Nanobody variants against a DUF4164 domain-containing protein from Labrys

The starting design was a 125-residue nanobody (VHH) that lay across helices of its target, a DUF4164 domain-containing protein from Labrys, making contact mainly through CDR3. All structures and changes in binding described here were computed, and none was measured.

Target sequence, possibly one domain of the protein: MTQPISSQDLLTRRLRLVAGLSALNEQALKLTQVIAGVDMEVLRLELALKQAPAEGELARELRCDLQAMRESADVTAGRQRECAGRIETAEQEIEELDRLLRQAVEREGRAP

Starting design: QVQLVESGGGLVQPGGSLRLSCAASGFTFSDSRMNWVRQPPGKGLEWVSDISPDGSDTTYADSVEGRFTIIRDNDKKMVYLQMTSLKTEDTAVYYCARGGSRLTAFLVIQLLDYEGQGTQVTVSS

Folding the sequences together gives this model.
């Protein structure tokens, strides 16, 4: 059996997890901004396509751009779900580390 | 899967020349307007140039007009940026992206839905 993890080691792990969680939250905010941009561009492209001549290079370009934005929306939605899952996992790990830390501090403070 | 791979960057002196290349796959290249976009150190994305699907219409940012030339080869699915008379302010990471608007091109780059990480151009005396 391995020795119990010291309070110092647990605090080090916690600091790393908190730094990682902060980076994940920043990423989540950036993804929200990108999704808003994609949604706005889709609306612009749909309007432009309705107003373009039905045939020709412009209409083909607009349909290609619209497809690119719809593909990007699907990719971004996947990245959002992945990011949200990693945030949840990190929060659960911090909760468990806090439990283990309280136990380690109590153990290390006991009189012999 | 969409891929855009940039290459050809490097270190050059002011007044020098470089030719950037972009290899495209995974989408209908000949229907897409293609763009070059750059990111100077510590700054946001800056649109540089675009070229229509058939190559007949090209547009340039004021800061590069007369010095840079955008070219495409639809048979090889390649886009190029011929840069001459380079200045220190041209130092940036250069990206290629599809998009009929600058916003579409920026969104494609921000999503990193292709493998390329751009190509670094450094102009230093």
């Amino acid at each position: 059996m391995t020795q119990p993890i010291s309070s110092q080691d647990l605090l080090t792990r916690r600091l790393r997890l908190v730094a990682g969680l902060s980076a994940l939250n920043e990423q989540a905010l950036k993804l929200t901004q990108v999704i808003a941009g994609v949604d706005m561009e889709v609306l612009r492209l749909e309007l432009a396509l309705k107003q373009a001549p039905a045939e020709g290079e412009l209409a083909r370009e607009l349909r290609c751009d619209l497809q690119a934005m719809r593909e990007s929306a699907d990719v971004t939605a996947g990245r959002q779900r992945e990011c949200a899952g990693r945030i949840e996992t990190a929060e659960q790990e911090i909760e468990e580390l806090d439990r283990l830390l309280r136990q380690a501090v109590e153990r290390e403070g006991r009189a012999p | 899967q969409v891929q855009l791979v940039e290459s050809g960057g490097g270190l050059v002196q002011p007044g020098g020349s470089l030719r950037l290349s972009c290899a495209a796959s995974g989408f209908t290249f000949s229907d897409s307007r293609m763009n070059w976009v750059r990111q100077p150190p510590g700054k946001g994305l800056e649109w540089v140039s675009d070229i229509s699907p058939d190559g007949s219409d090209t547009t340039y940012a004021d800061s590069v007009e007369g010095r840079f030339t955008i070219i495409r080869d639809n048979d090889k699915k390649m886009v190029y940026l011929q840069m001459t008379s380079l200045k220190t302010e041209d130092t940036a990471v250069y990206y290629c992206a599809r998009g009929g608007s600058r916003l579409t091109a920026f969104l494609v780059i921000q999503l990193l839905d292709y493998e390329g990480q751009g190509t670094q151009v450094t102009v230093s005396s």

Numbering is sequential along each chain and follows no antibody scheme. Residues belong to the binder unless identified as the target's.

At one end of the site, R33 formed a salt bridge with target E61, P53 rested on target E57 and E61, and D54 made a backbone hydrogen bond to target E57 despite their like charges. In the middle, hydrogen bonds joined the G100 backbone to target D65, S101 to target E41 and R44, and T104 to target E41. R98 lay against target A68 and paired with target E71. Further along, L107 covered target G37, V38, E41 and M69, while L111 met target V34, S72 and T76 and made a backbone hydrogen bond to target R79. Each mutant was made from and compared with the template, meaning the best design up to that point.

1. For the G100N mutant, binding was expected to be weaker than the template's. G100 had hydrogen-bonded to target D65 through its backbone, whereas the mutant could not be placed reliably on the target. A backbone that close to a helix may leave little room for a side chain. G100 was kept.

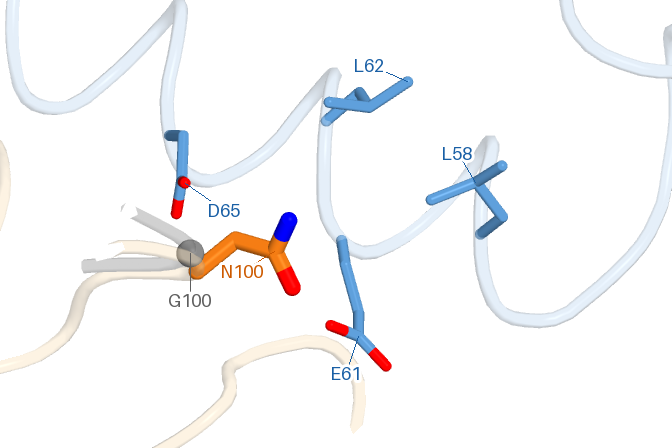
G100N near target L58, E61, L62 and D65, with the old side chain in gray, the new one in orange and target residues in blue. Here and below, any dashes link polar atoms that lie close in one sampled model; the text counts only contacts that most of the models share.

2. G99R weakened predicted binding. G99 had only grazed target D65, and although arginine could in principle pair with that acid, no dependable pose emerged. The loop may have needed glycine's small size or flexibility. The template was unchanged.

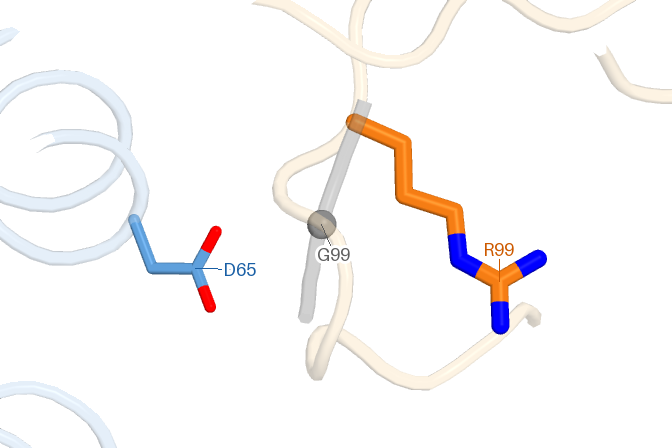
G99R beside target D65.

3. The binder with G99S and L112I was predicted to underperform the template. G99 had been at the fringe of target D65, L112 had no consistent partner, and the mutant's placement was uncertain. Neither substitution was isolated or kept, but losses with both serine and arginine were consistent with a preference for glycine at position 99.

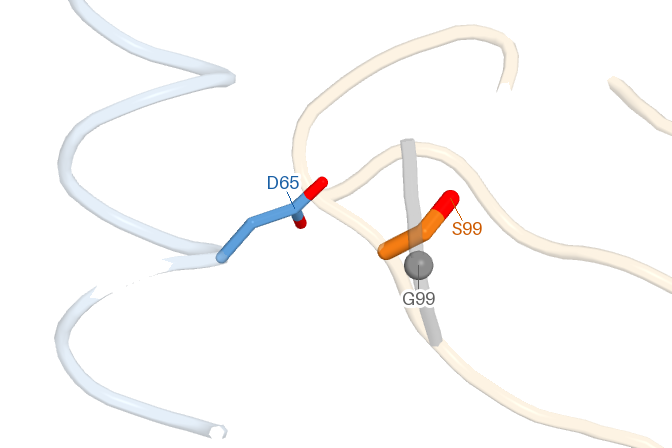
G99S near target D65, with the mutant laid onto the template's pose.

4. Per the model, P53L boosted affinity for the target. Proline had rested on target E57 and E61, and leucine kept both while also reaching target R60. R33 gained packing against target E61 as well. Long charged side chains have nonpolar stems, which leucine probably covered more fully. This mutant became the template.

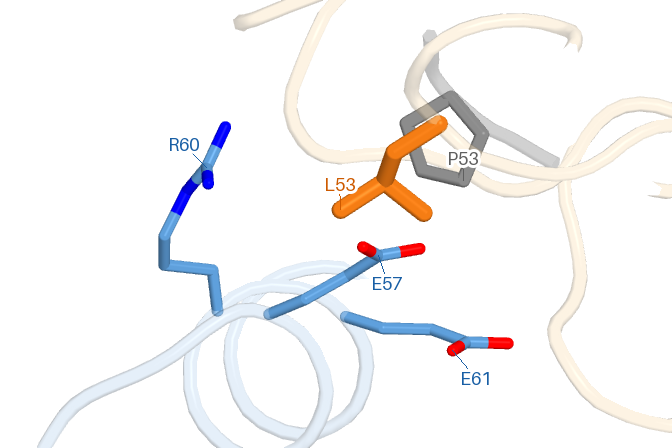
P53L with target E57, R60 and E61.

5. T104V with L111A appeared in the prediction to improve binding greatly. T104 had hydrogen-bonded to target E41 and leaned on target D65, while valine, similar in shape but nonpolar, packed against both. A111 gave up leucine's contacts with target V34 and T76, stayed on target S72 and made the backbone hydrogen bond to target R79 seen at the start. Q110 now settled on target V34, S101 lost its hydrogen bond to target E41, and D54 no longer sat close to the like charge of target E57. A snugger nonpolar fit may have outweighed the lost hydrogen bonds, though neither substitution could be credited alone. Both were carried forward.

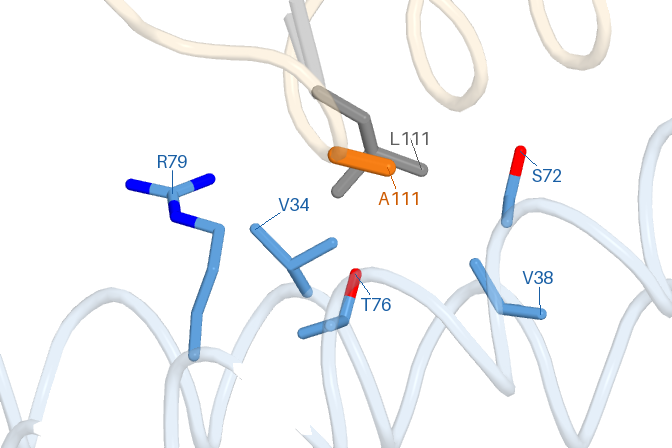
L111A with target V34, V38, S72, T76 and R79.

6. Here V108P with D113G lowered predicted binding sharply. V108's light contacts with target A68, M69 and S72 disappeared, as did the salt bridge from D113 to target R79. The binder shifted, taking V104 off target E41 and D65 and L107 off target G37. R102 gained a salt bridge to target E41 but approached the like charge of target R44, and D54 again neared target E57. Proline restricts the backbone and glycine loosens it, so either could have reshaped CDR3. The pair was dropped.

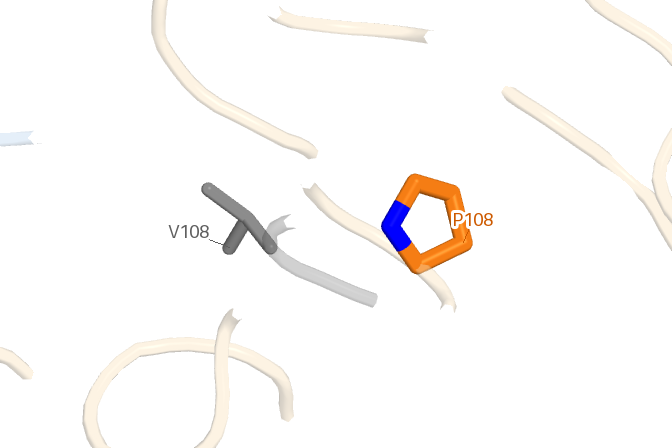
V108P, with the template laid onto the new pose and no target residue near enough to draw.

7. For the mutant with D31S and R33T, expected binding was far weaker than the template's. D31 had packed against target R60 and formed a salt bridge with it, whereas serine only brushed target R60 and E61. T33 replaced arginine's packing on target E61 with a hydrogen bond, and Q110 came off target V34. Removing the acid beside target R60 was a plausible cause, though it was not isolated. Neither substitution was kept.

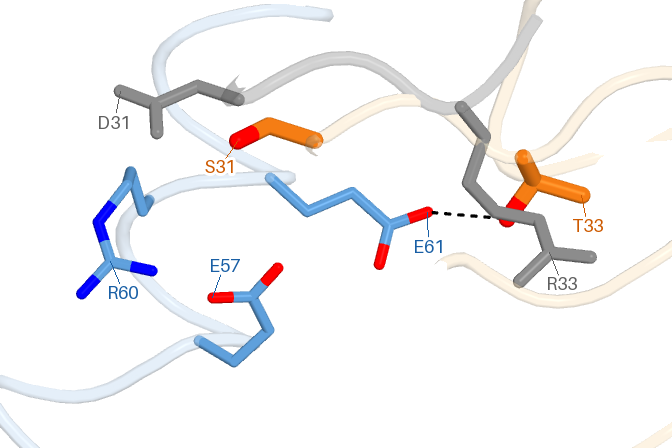
D31S and R33T with target E57, R60 and E61.

8. G26L with S32L had no appreciable effect on computed binding. Position 26 lost a faint contact with target Q67, while L32 packed against target C64, which serine had scarcely reached. R98 gained a hydrogen bond to the backbone of target C64, and R33 lost its packing on target E61. The gains and losses may have cancelled out, and the template stood.

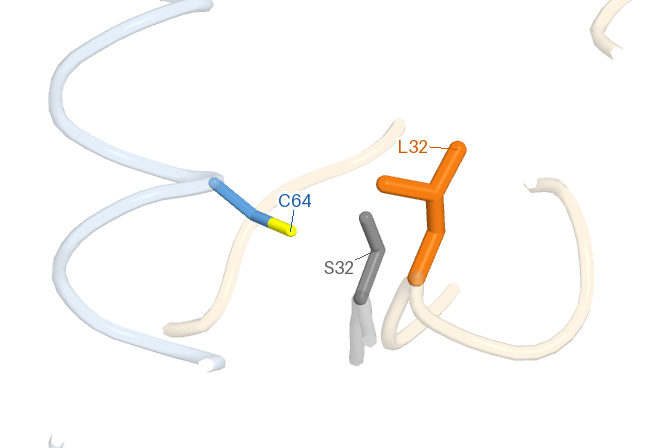
S32L beside target C64.

9. The binder with Q110E was predicted to underperform the template by a wide margin. Q110 had lain against target V34 and made a backbone hydrogen bond to target R79, but the mutant had no trustworthy pose. Glutamate is almost the same shape as glutamine, which suggested that charge was the difficulty, perhaps because it is costly to bury against a valine. Q110 was kept.

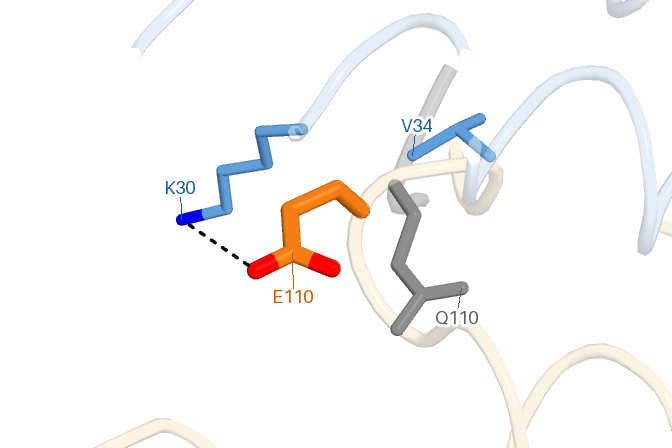
Q110E with target K30 and V34.

10. Per the model, D31H with R98I greatly lowered affinity for the target. The substitutions removed the side chains that had formed salt bridges with target R60 and E71, respectively, and R98 had also covered target A68. The mutant could not be positioned with confidence. Lost charge pairing was a reasonable explanation, but each position's share was unknown. Both substitutions were discarded.

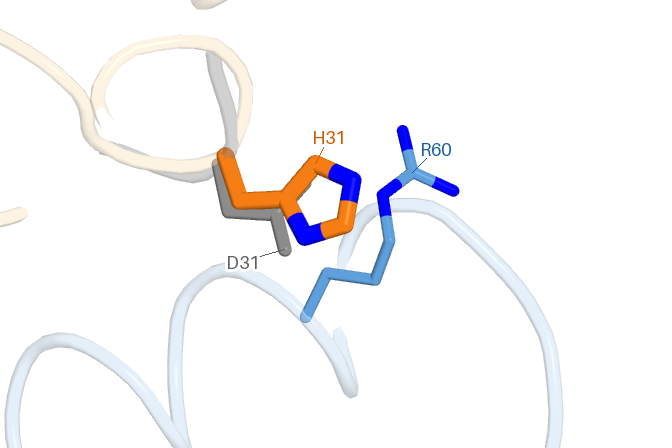
D31H near target R60, with the mutant laid onto the template's pose.

11. D31E with Q110E appeared to impair modelled binding severely. E31 lay against target C64, giving up the packing and salt bridge with target R60. E110 stayed on target V34 and gained packing and a salt bridge with target K30, but lost the backbone hydrogen bond to target R79. The new charge pair was evidently not enough, and mutant 9 suggested that Q110E alone could account for the drop. The template was retained.

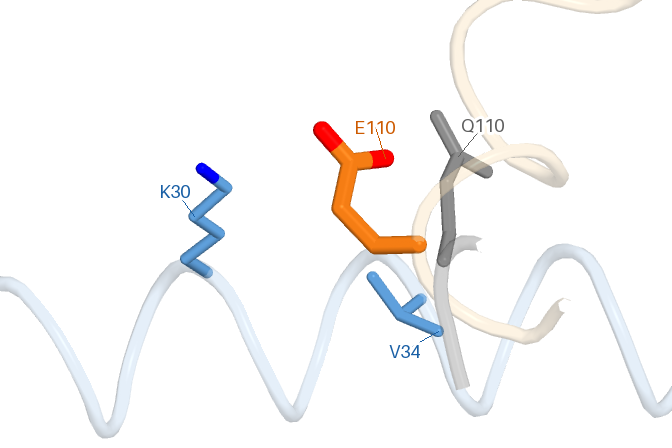
Q110E in the double mutant, with target K30 and V34.

12. Here D31E with R33K kept predicted binding about steady. E31 still packed against target R60, although without the salt bridge, and K33 made no lasting contact where arginine had met target E61. An acid near target R60 may have sufficed without a close pairing. The tolerance of D31E also pointed to Q110E as the main liability in mutant 11. Neither substitution was carried forward.

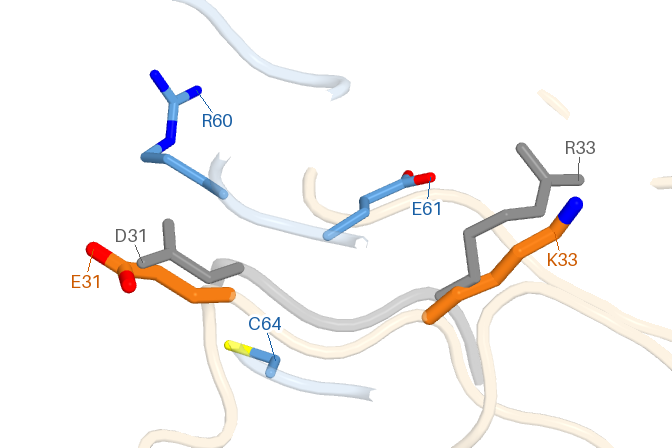
D31E and R33K with target R60, E61 and C64.

13. For the S32N mutant, binding was expected to be on par with the template's. Asparagine made fuller contact with target C64 than serine had, while L53 came off target E57. As with leucine in mutant 8, reaching this cysteine brought no evident net benefit. S32 was kept.

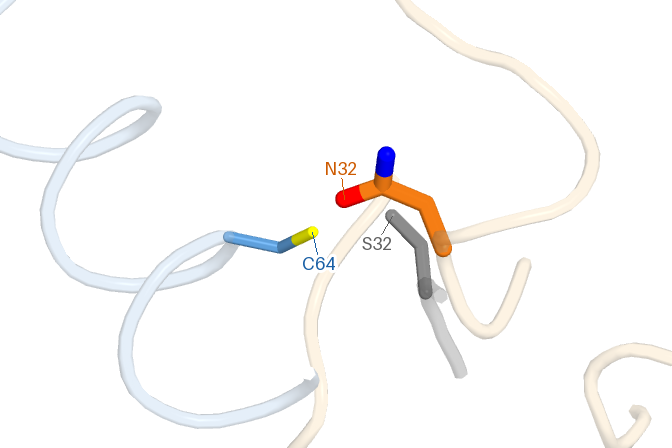
S32N beside target C64.

14. L112A with D113G improved predicted binding. In this template L112 had packed against target V75 and D113 had paired with target R79. Afterwards A112 only skimmed both, and G113 hardly reached target R79. The contacts did not explain the gain, though smaller residues may have eased strain at the base of CDR3. The result also made V108P the likelier cause of the drop in mutant 6, which shared D113G. Both substitutions entered the template.

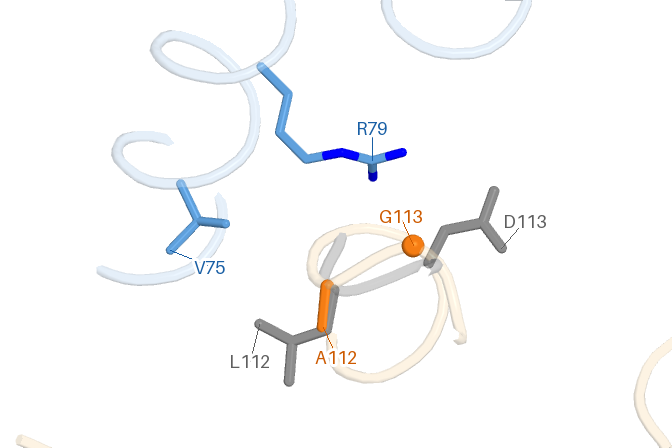
L112A and D113G with target V75 and R79.

15. The binder with D31Y fell far short of the template in computed binding. Tyrosine stayed against target R60 and extended to target C64, but could not form aspartate's salt bridge. This single substitution was the clearest sign that added packing at position 31 probably could not replace negative charge. D31 was kept.

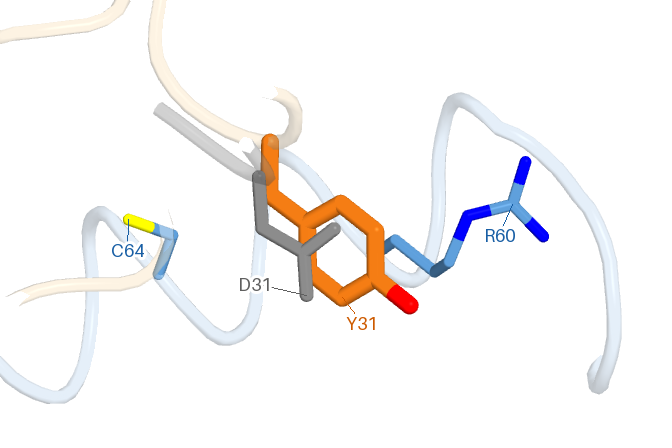
D31Y with target R60 and C64.

16. Per the model, S32N on the newer template did little to alter affinity for the target. Again, asparagine turned a glancing contact with target C64 into packing, and again L53 lost target E57, which suggested an even trade. The substitution was not kept.

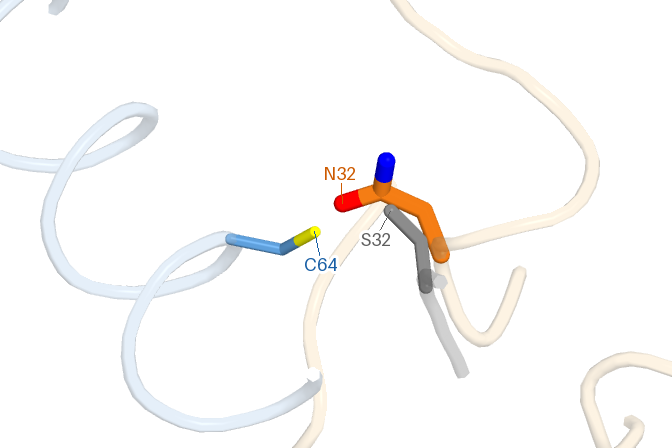
S32N on the newer template, beside target C64.

The best design overall was mutant 14, which carried P53L, T104V, L111A, L112A and D113G. Its predicted binding was far better than the starting design's, and its interface was modelled with confidence.

Final design: QVQLVESGGGLVQPGGSLRLSCAASGFTFSDSRMNWVRQPPGKGLEWVSDISLDGSDTTYADSVEGRFTIIRDNDKKMVYLQMTSLKTEDTAVYYCARGGSRLVAFLVIQAAGYEGQGTQVTVSS

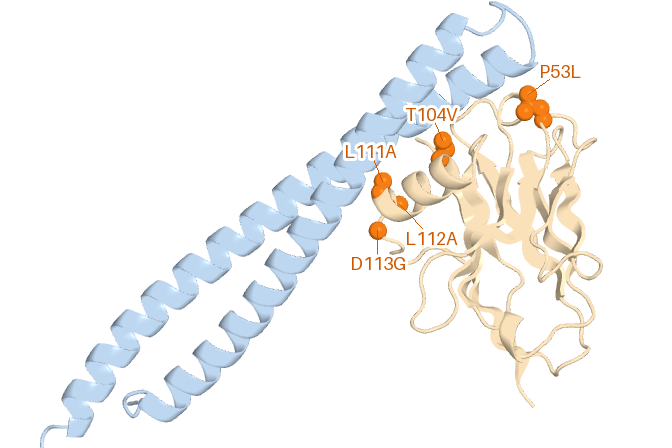
The whole final complex, with the target in pale blue, the binder in pale orange and side chains that differ from the start as orange spheres.

Against this target, the predictions favored nonpolar packing along the helices, even over charged residues, supported by well-placed opposite charges. The packing came from leucine at 53 on target E57 and E61, valine at 104 on target E41 and D65, and leucine at 107 across target G37, V38, E41 and M69. The charges were an acid at 31 facing target R60 and arginine at 98 facing target E71, although R98 was never varied alone and L107 never at all. The favored CDR3 also had glycines at 99 and 100 beside target D65, neutral glutamine at 110 on target V34, and small residues at 111 to 113, with backbone hydrogen bonds from 110 and 111 to target R79. The evidence for V104 and for those small residues came only from paired substitutions. Position 32 tolerated larger side chains without benefit. The predictions argued against removing the acid at 31, adding side chains at 99 or 100, placing a negative charge at 110 and, probably, putting proline at 108.